The target is a DUF4019 domain-containing protein from Xanthomonadaceae.

Target sequence: MKCFLLTMAIGLLSTTALAQAPVQAQRPAPAAQQAAARDVDPNTLANTALQLLQAIDRDQAGALWDASSNVTKRSAKREDFVAYVGRTRKPLGTAGSRSWIGVRREVVGNGAPLPPGLYASIEFSSQFQGKRAAKELISLRQDEDGLWRFSGYVIQ

Starting binder: MSEKDFPNPIFYYLYKRFRQKKPTPNSQYVEKEEAKKNVEKYGGHPATEEETREIFSPVLDAIE

Predicted complex (target, then binder):
């Protein structure tokens, strides 16, 4: 005959106050995050955006979407983005030259139709298969971890 | 183009803002020629290659 139920009370007093209190005060602002906020110049943004356009050229639109900001992922589906690229960019064929035209950086506050945050948009004048021309726009968002993520692509 | 032509409302909003050229208190627009002048004469402190890779690592690592 054996029995044993061990009905234990929930002993769960975590000594809370101690583990976390002072740690934030010891971190100097990370140099990379401050450098990102201050040192991300228009040429750096444009050169990065060009690499993302080249990834789209290599059929990596899905991978680019998977690396996007969480706010971007919540606003549409991966399959819808890949389909958009497939119907708008892919029929234009091989990319030729691209020349960026401008960079807009914007701090989006409350009340806009977008989540608040720092956004950058880079526009290109792009040539495809001979004489076809289009404008391409890459958008990036600096997320709360200080890192920049893909947040949009348009071609017209 | 209407909002439904875009796969993401973020794309649509930023596209409209970029095209409308409206002044906003919290935005900066720089054309390529102006950015080139700034680098040649009073260029800001551009990110180093290492800082660039760290700052954009989520997308750059994904498309390698």
């Amino acid at each position: 005959m054996k029995c044993f139920l061990l009905t234990m009370a929930i002993g769960l007093l975590s000594t809370t106050a101690l583990a976390q209190a002072p740690v934030q005060a010891q971190r100097p602002a990370p140099a990379a995050q401050q450098a990102a906020a201050r040192d991300v110049d228009p040429n750096t943004l444009a050169n990065t955006a060009l690499q993302l356009l080249q990834a789209i050229d290599r059929d990596q639109a899905g991978a680019l979407w998977d690396a996007s900001s969480n706010v971007t992922k919540r606003s549409a589906k991966r399959e819808d983005f890949v389909a958009y690229v497939g119907r708008t960019r892919k029929p234009l064929g091989t990319a030729g030259s691209r020349s960026w035209i401008g960079v807009r950086r914007e701090v989006v506050g409350n009340g806009a139709p977008l989540p608040p945050g720092l956004y950058a948009s880079i526009e290109f004048s792009s040539q495809f298969q001979g004489k076809r021309a289009a404008k391409e726009l890459i958008s990036l968002r600096q997320d709360e971890d200080g890192l920049w993520r893909f947040s949009g692509y348009v071609i017209q | 183009m209407s909002e439904k032509d875009f796969p993401n409302p973020i794309f649509y909003y930023l596209y409209k803002r970029f095209r409308q050229k409206k002044p906003t208190p919290n935005s900066q627009y720089v054309e390529k020629e102006e950015a080139k002048k700034n680098v040649e004469k009073y260029g800001g402190h551009p990110a180093t290659e290492e800082e660039t890779r760290e700052i954009f690592s989520p997308v750059l690592d994904a498309i390698e």

Nothing here has been tested in a lab: every structure and every effect on binding is a model's prediction.

## Proline in the first helix

How does R17→P + E31→R look for binding? Poor: predicted binding deteriorates, so the starting design remains the incumbent. The binder's R17 forms a salt bridge with target E106. Proline gives that up, makes a backbone hydrogen bond to target R104, and may also strain the helix. Position 31, on the binder's strand, only grazes the target either way, making proline the likelier culprit.

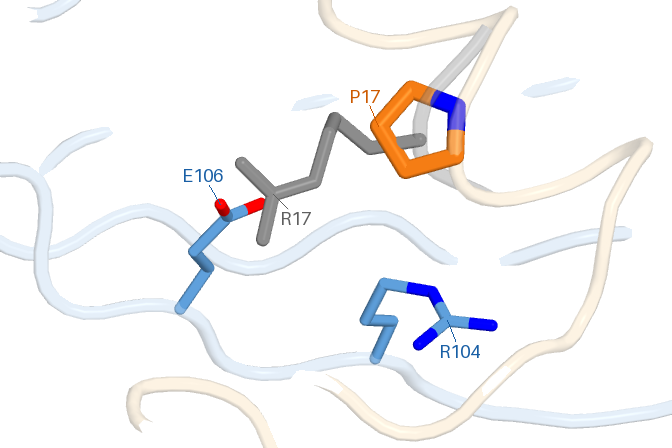
R17→P beside target R104 and E106, with the old side chain gray, the new one orange and target residues blue. Throughout, dashed lines are the polar contacts of just the one model drawn; the discussion ignores those that don't recur across predictions.

## Positions 11 and 63

Does F11→W + I63→Q reduce the binder's hold? Yes, the modelled hold is reduced. In the first helix, tryptophan keeps phenylalanine's packing against target F81 and F150 through Y153, adding a hydrogen bond to the S151 backbone. In the third helix, polar glutamine loses isoleucine's contacts with target Q51 and L52. That loss may outweigh the new bond, though either edit could be responsible.

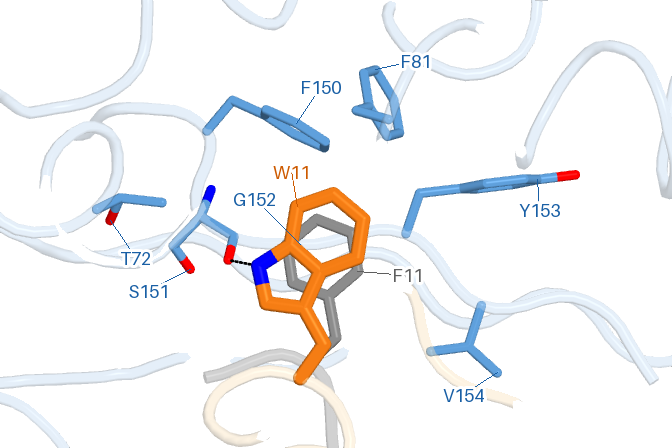
F11→W among target F81 and F150 through V154.

## Lysine and valine

Is binding tighter, looser or the same with H45→K + F56→V? Looser, by prediction. F56 reaches from the binder's third helix to target V40, T44, L45, T48 and W148, while valine reaches only T48. Loop position 45 hardly meets the target before or after, so an underfilled hydrophobic patch is the likely cost.

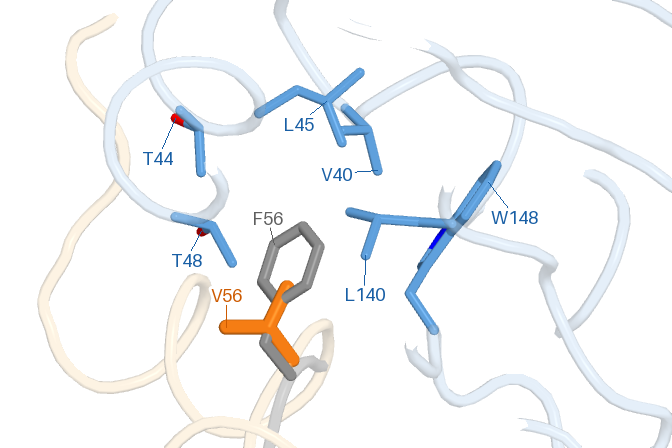
F56→V with target V40, T44, L45, T48 and W148.

## A charge near the N-terminus

Is the F6→K variant a stronger binder than the incumbent? Yes, it is predicted to be stronger, and it becomes the incumbent. This loop phenylalanine rests against target V154, whereas lysine merely brushes target Y84. The benefit may be indirect: binder F11, Y15 and F18 pick up target T72, L137 and V103 respectively, although binder I55 loses its packing with target W148.

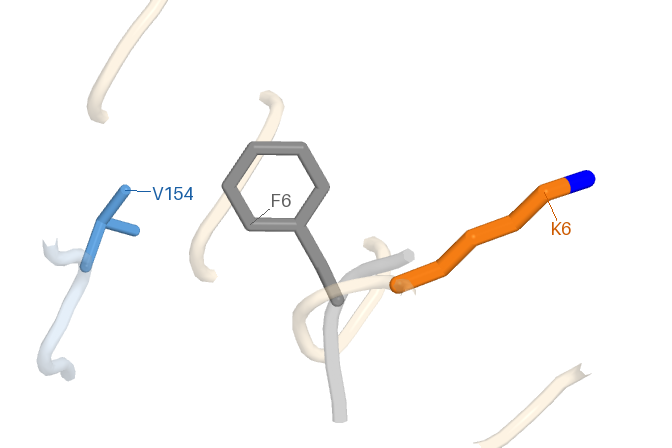
F6→K near target V154.

## Edits in separate loops

Does P7→F + H45→R make the design bind better? Yes, computed binding goes up, and both edits carry forward. Binder P7 touches target Y84 and V154, while phenylalanine spreads across W65, A76, D80, F81 and Y84. A ring plausibly suits these largely aromatic surroundings. Binder position 45 still only skims target D41, but its share of the gain cannot be separated out.

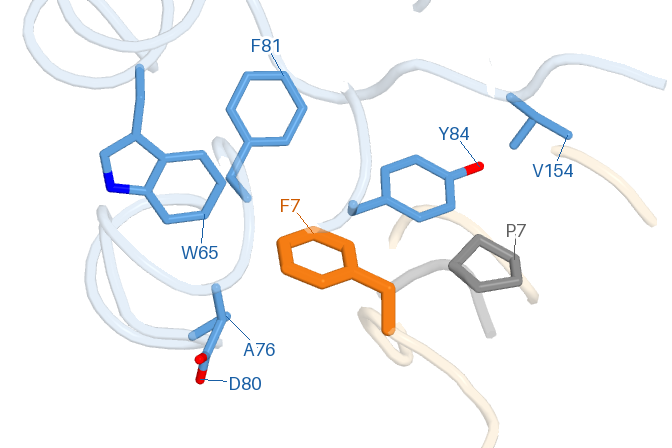
P7→F with target W65, A76, D80, F81, Y84 and V154.

## Isoleucine at 46

How does binding fare with P46→I? Poorly: it is expected to deteriorate. This loop proline sits at the fringe of target D41 and T44. Isoleucine settles against D41, but the neighboring binder residue A47 loses its packing and backbone hydrogen bond with T44, which may be the more valuable attachment.

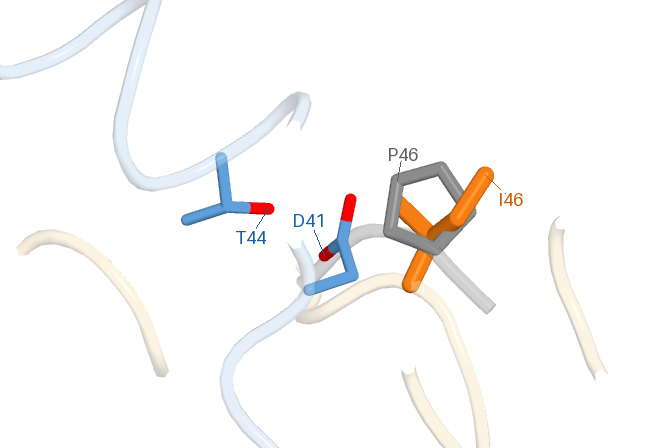
P46→I beside target D41 and T44.

## Reversing a loop charge

Does K22→D loosen the hold on the target? No, the predicted hold is about the same, and the incumbent stays. Binder position 22 loses its backbone hydrogen bond to target R104, but nearby binder Q20 forms one, perhaps making up the difference.

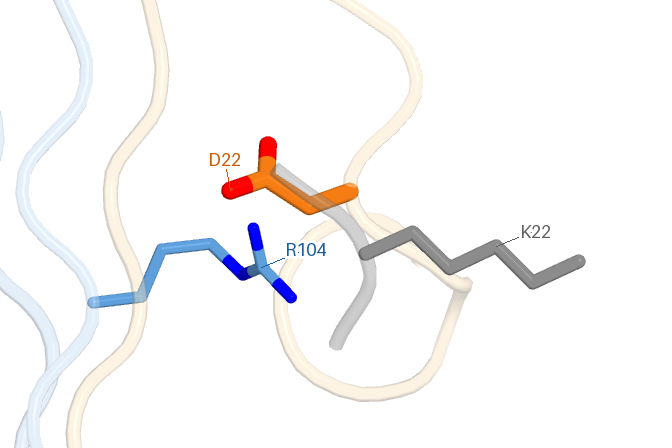
K22→D near target R104.

## A ring in the second helix

What is the verdict on K32→F: tighter, looser or the same? Far looser in the model. Phenylalanine keeps lysine's packing against target W100 and its backbone pairing with I101, but cannot hydrogen-bond to S99. Binder A35 also shifts from target P42 to W100, and binder K22 loses its bond to target R104. The ring may disturb how this helix sits.

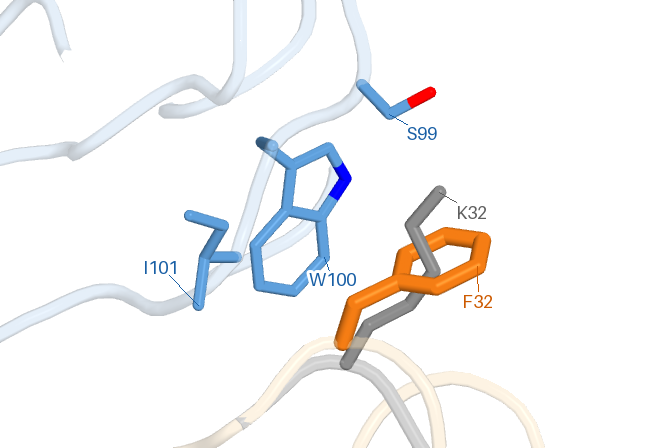
K32→F with target S99, W100 and I101.

## Strand and loop together

Is Y29→V + P46→N a stronger binder than the incumbent? No, it is predicted to be much weaker. On the binder's strand, Y29 lies across target G102, V103 and R104, and valine retains only R104. Glycine leaves room for a broad ring, which valine probably cannot replace. Binder N46 gains packing and a backbone hydrogen bond with target D41, yet may share the blame.

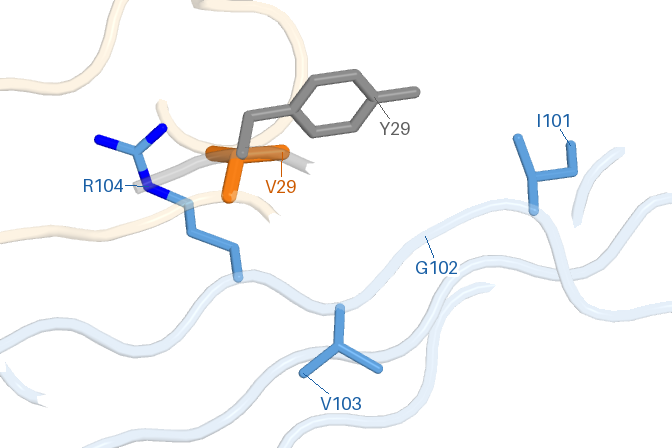
Y29→V alongside target I101 through R104.

## An acid in the third helix

Does P58→D improve binding? No, computed binding stays about the same, so proline remains. Binder P58 leans on target L147 and R149. Aspartate gives up L147 but adds a salt bridge to R149, apparently an even trade.

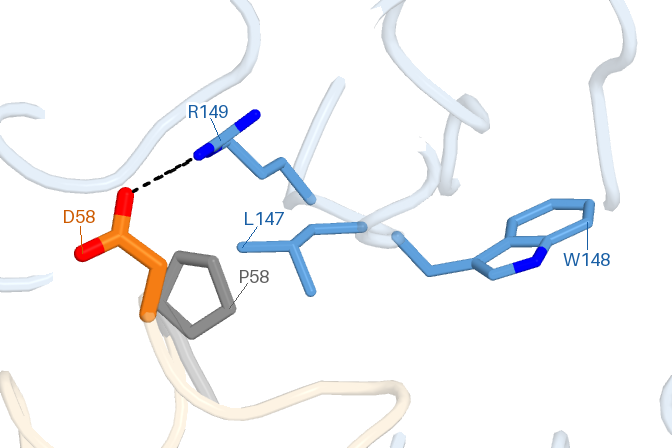
P58→D beside target L147, W148 and R149.

## Polar residues for aromatics

How does F11→Q + Y29→E look for binding? Very poor: modelled binding falls sharply. Binder Q11 hydrogen-bonds to the target's Y153 backbone and touches Y153 and V154, but abandons F81 and F150 through G152. Binder E29 scarcely reaches the strand that tyrosine covers. Both sites lose aromatic packing, which probably explains the drop, though their shares are unknown.

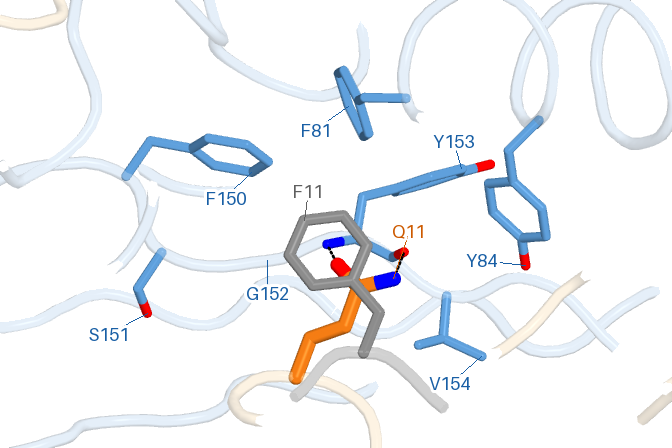
F11→Q with target F81, Y84 and F150 through V154.

## Positions 32 and 56

Does K32→V + F56→K reduce the binder's hold? Yes, the predicted hold is greatly reduced. Valine keeps the backbone pairing with target I101 but loses the bond to S99, and binder V30 and A35 come away from target P42. Binder K56 leaves the target's V40, L45, T48 and W148 patch altogether, as might be expected of a charge facing a greasy surface. Both edits could contribute.

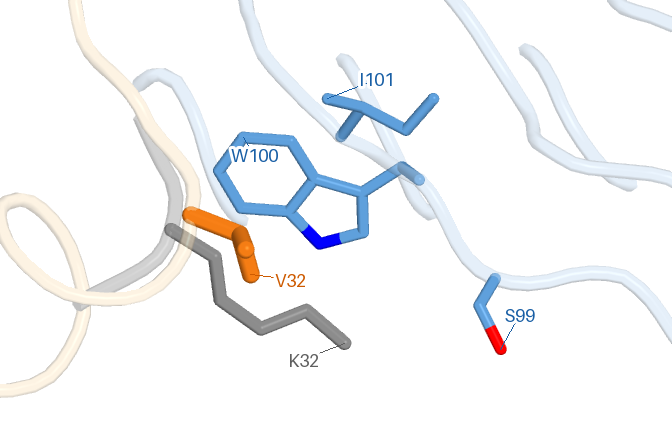
K32→V with target S99, W100 and I101.

## Lysine and glutamate

Does R17→K + P46→E give tighter, looser or the same binding? About the same by prediction, and neither edit is kept. Binder K17 preserves the salt bridge to target E106, suggesting that either positive side chain can serve. Binder E46 touches target N43 and hydrogen-bonds to N47. The bond from binder K32 to target S99 disappears here too, so its loss alone seems unlikely to explain the earlier results at position 32.

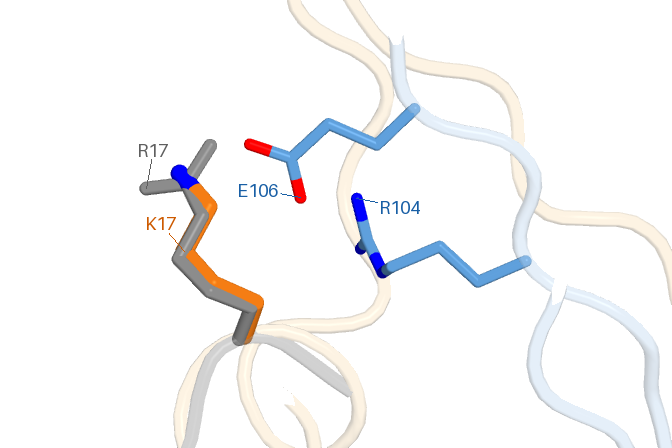
R17→K beside target R104 and E106.

## A longer side chain at 35

Is the A35→M variant stronger than the incumbent? No, it is computed to be weaker. Alanine in the binder's second helix touches target P42, and methionine adds W100. However, binder Y42 loses contact with target P42, and binder K22 loses its bond to target R104. The extra bulk may push neighbors out of place.

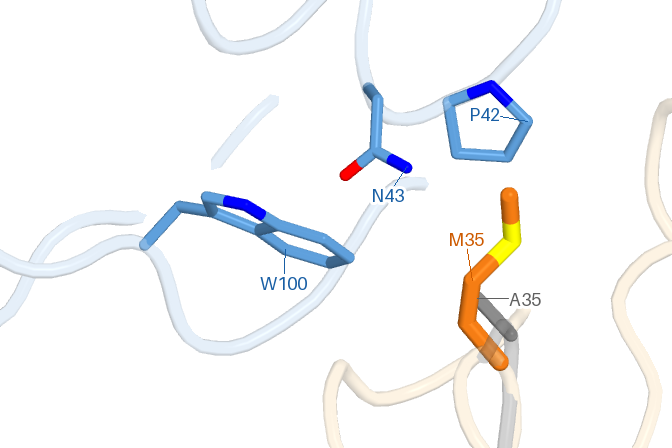
A35→M near target P42, N43 and W100, with the old binder laid onto the new pose.

## Glycine in the first helix

Does I10→G make the design bind better? No, it is expected to bind worse. Binder I10 nestles against target S75, L114 and P115, while glycine only just reaches L114. Lost hydrophobic packing is a likely cause, and glycine's flexibility may also weaken the helix.

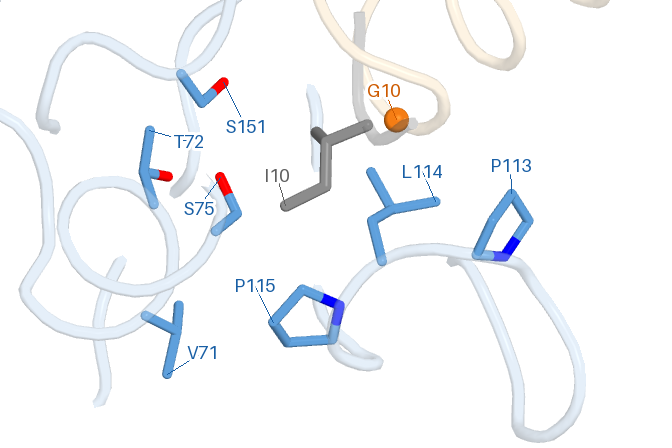
I10→G with target V71, S75, L114 and P115.

## Hydrophobic residues in two loops

How does N8→L + A47→F look for binding? Promising: predicted binding improves, and this variant becomes the incumbent. Leucine exchanges asparagine's hydrogen bond to target S75 for packing against D80, F81 and Y84, while binder F7 releases target W65, A76 and F81. Binder F47 keeps alanine's backbone bonds to target D41 and T44 and extends its packing to R38, D39 and V40. Both edits plausibly bury more surface, but neither is tested alone.

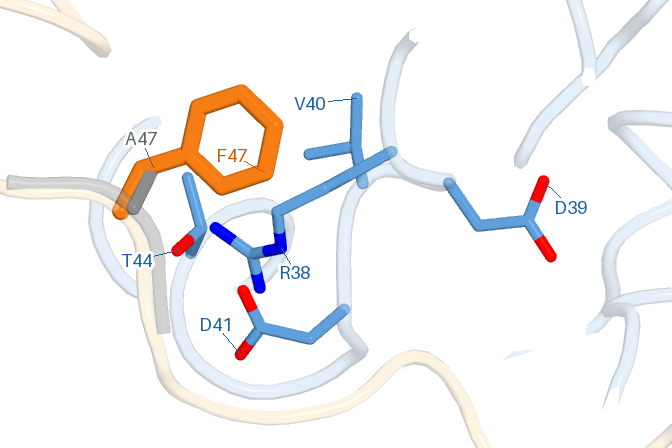
A47→F with target R38 through D41 and T44.

## Larger residues at 18 and 30

Does F18→W + V30→F weaken the hold on the target? Yes, the modelled hold is far weaker. In the first helix, tryptophan keeps contact with target R104, S121, E123 and L137, adding G102, V103 and a hydrogen bond to E123. On the strand, F30 retains target P42 and adds R105. Binder R17 and Y42 lose backbone bonds to target R104 and R105 respectively. Crowding is possible, but the contacts do not readily explain so large a drop.

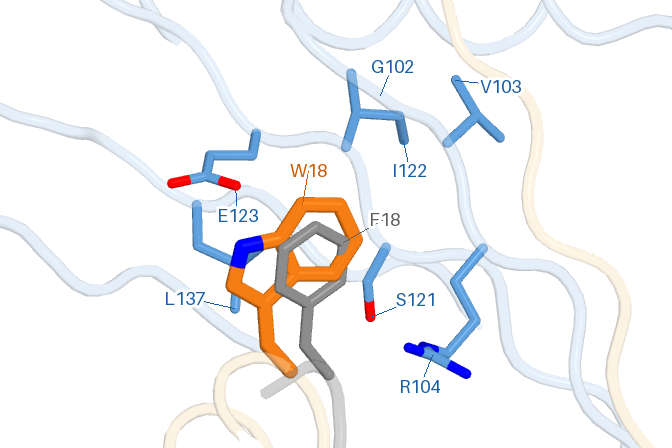
F18→W among target G102 through R104, S121, E123 and L137.

## Glutamine at 15

Is binding tighter, looser or the same with Y15→Q? About the same in the prediction, so the incumbent keeps tyrosine. From the first helix, both residues touch target V154 and hydrogen-bond to Q156, and glutamine also reaches L137. The ring seems dispensable here.

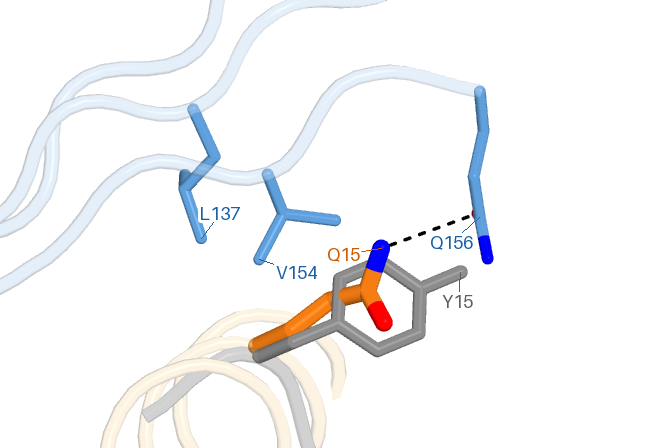
Y15→Q beside target L137, V154 and Q156.

## The resulting design

The best design carries F6→K + P7→F + N8→L + H45→R + A47→F, all in loops. It is predicted to bind far better than the start, and its interface is modelled with confidence.

Final binder: MSEKDKFLPIFYYLYKRFRQKKPTPNSQYVEKEEAKKNVEKYGGRPFTEEETREIFSPVLDAIE

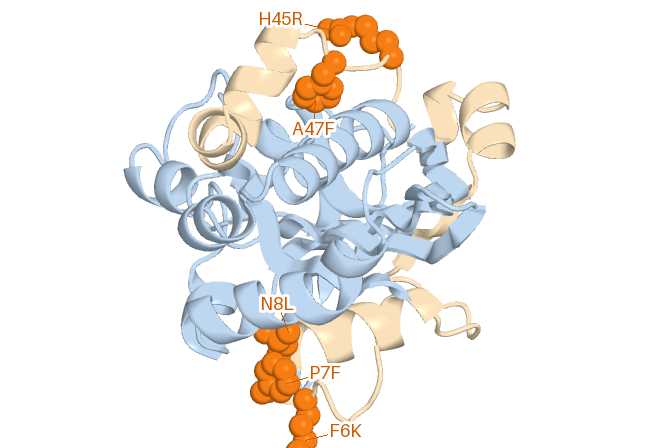
The whole final complex, with the target pale blue, the binder pale orange and side chains that differ from the start as orange spheres.

## What this target wants

The predictions favor an interface built on hydrophobic and aromatic packing. In the binder's first helix, that means I10 against target L114 and P115, F11 against target F81 and Y153, and F18 against target R104 and L137, with a positive residue at 17 facing target E106. The binder's strand pairs with the target's backbone and lays Y29 over target G102 through R104. The second helix does best with K32 and a small A35, and the third with F56 filling the patch around target L45 and W148. Several of these preferences rest on paired edits.

In the binder's loops, the predictions favor lysine over phenylalanine at 6, F7 together with R45, and L8 together with F47, which put nonpolar side chains near target Y84 and V40. They tolerate glutamine at binder position 15 and aspartate at 22 or 58.

They disfavor variants that shrink the hydrophobic anchors or make them polar, along with those carrying proline at 17, phenylalanine or valine at 32, or isoleucine at 46. Variants with extra bulk at 11, 18, 30 or 35 also lose predicted binding despite making new contacts, so an added contact has to be weighed against what shifts around it.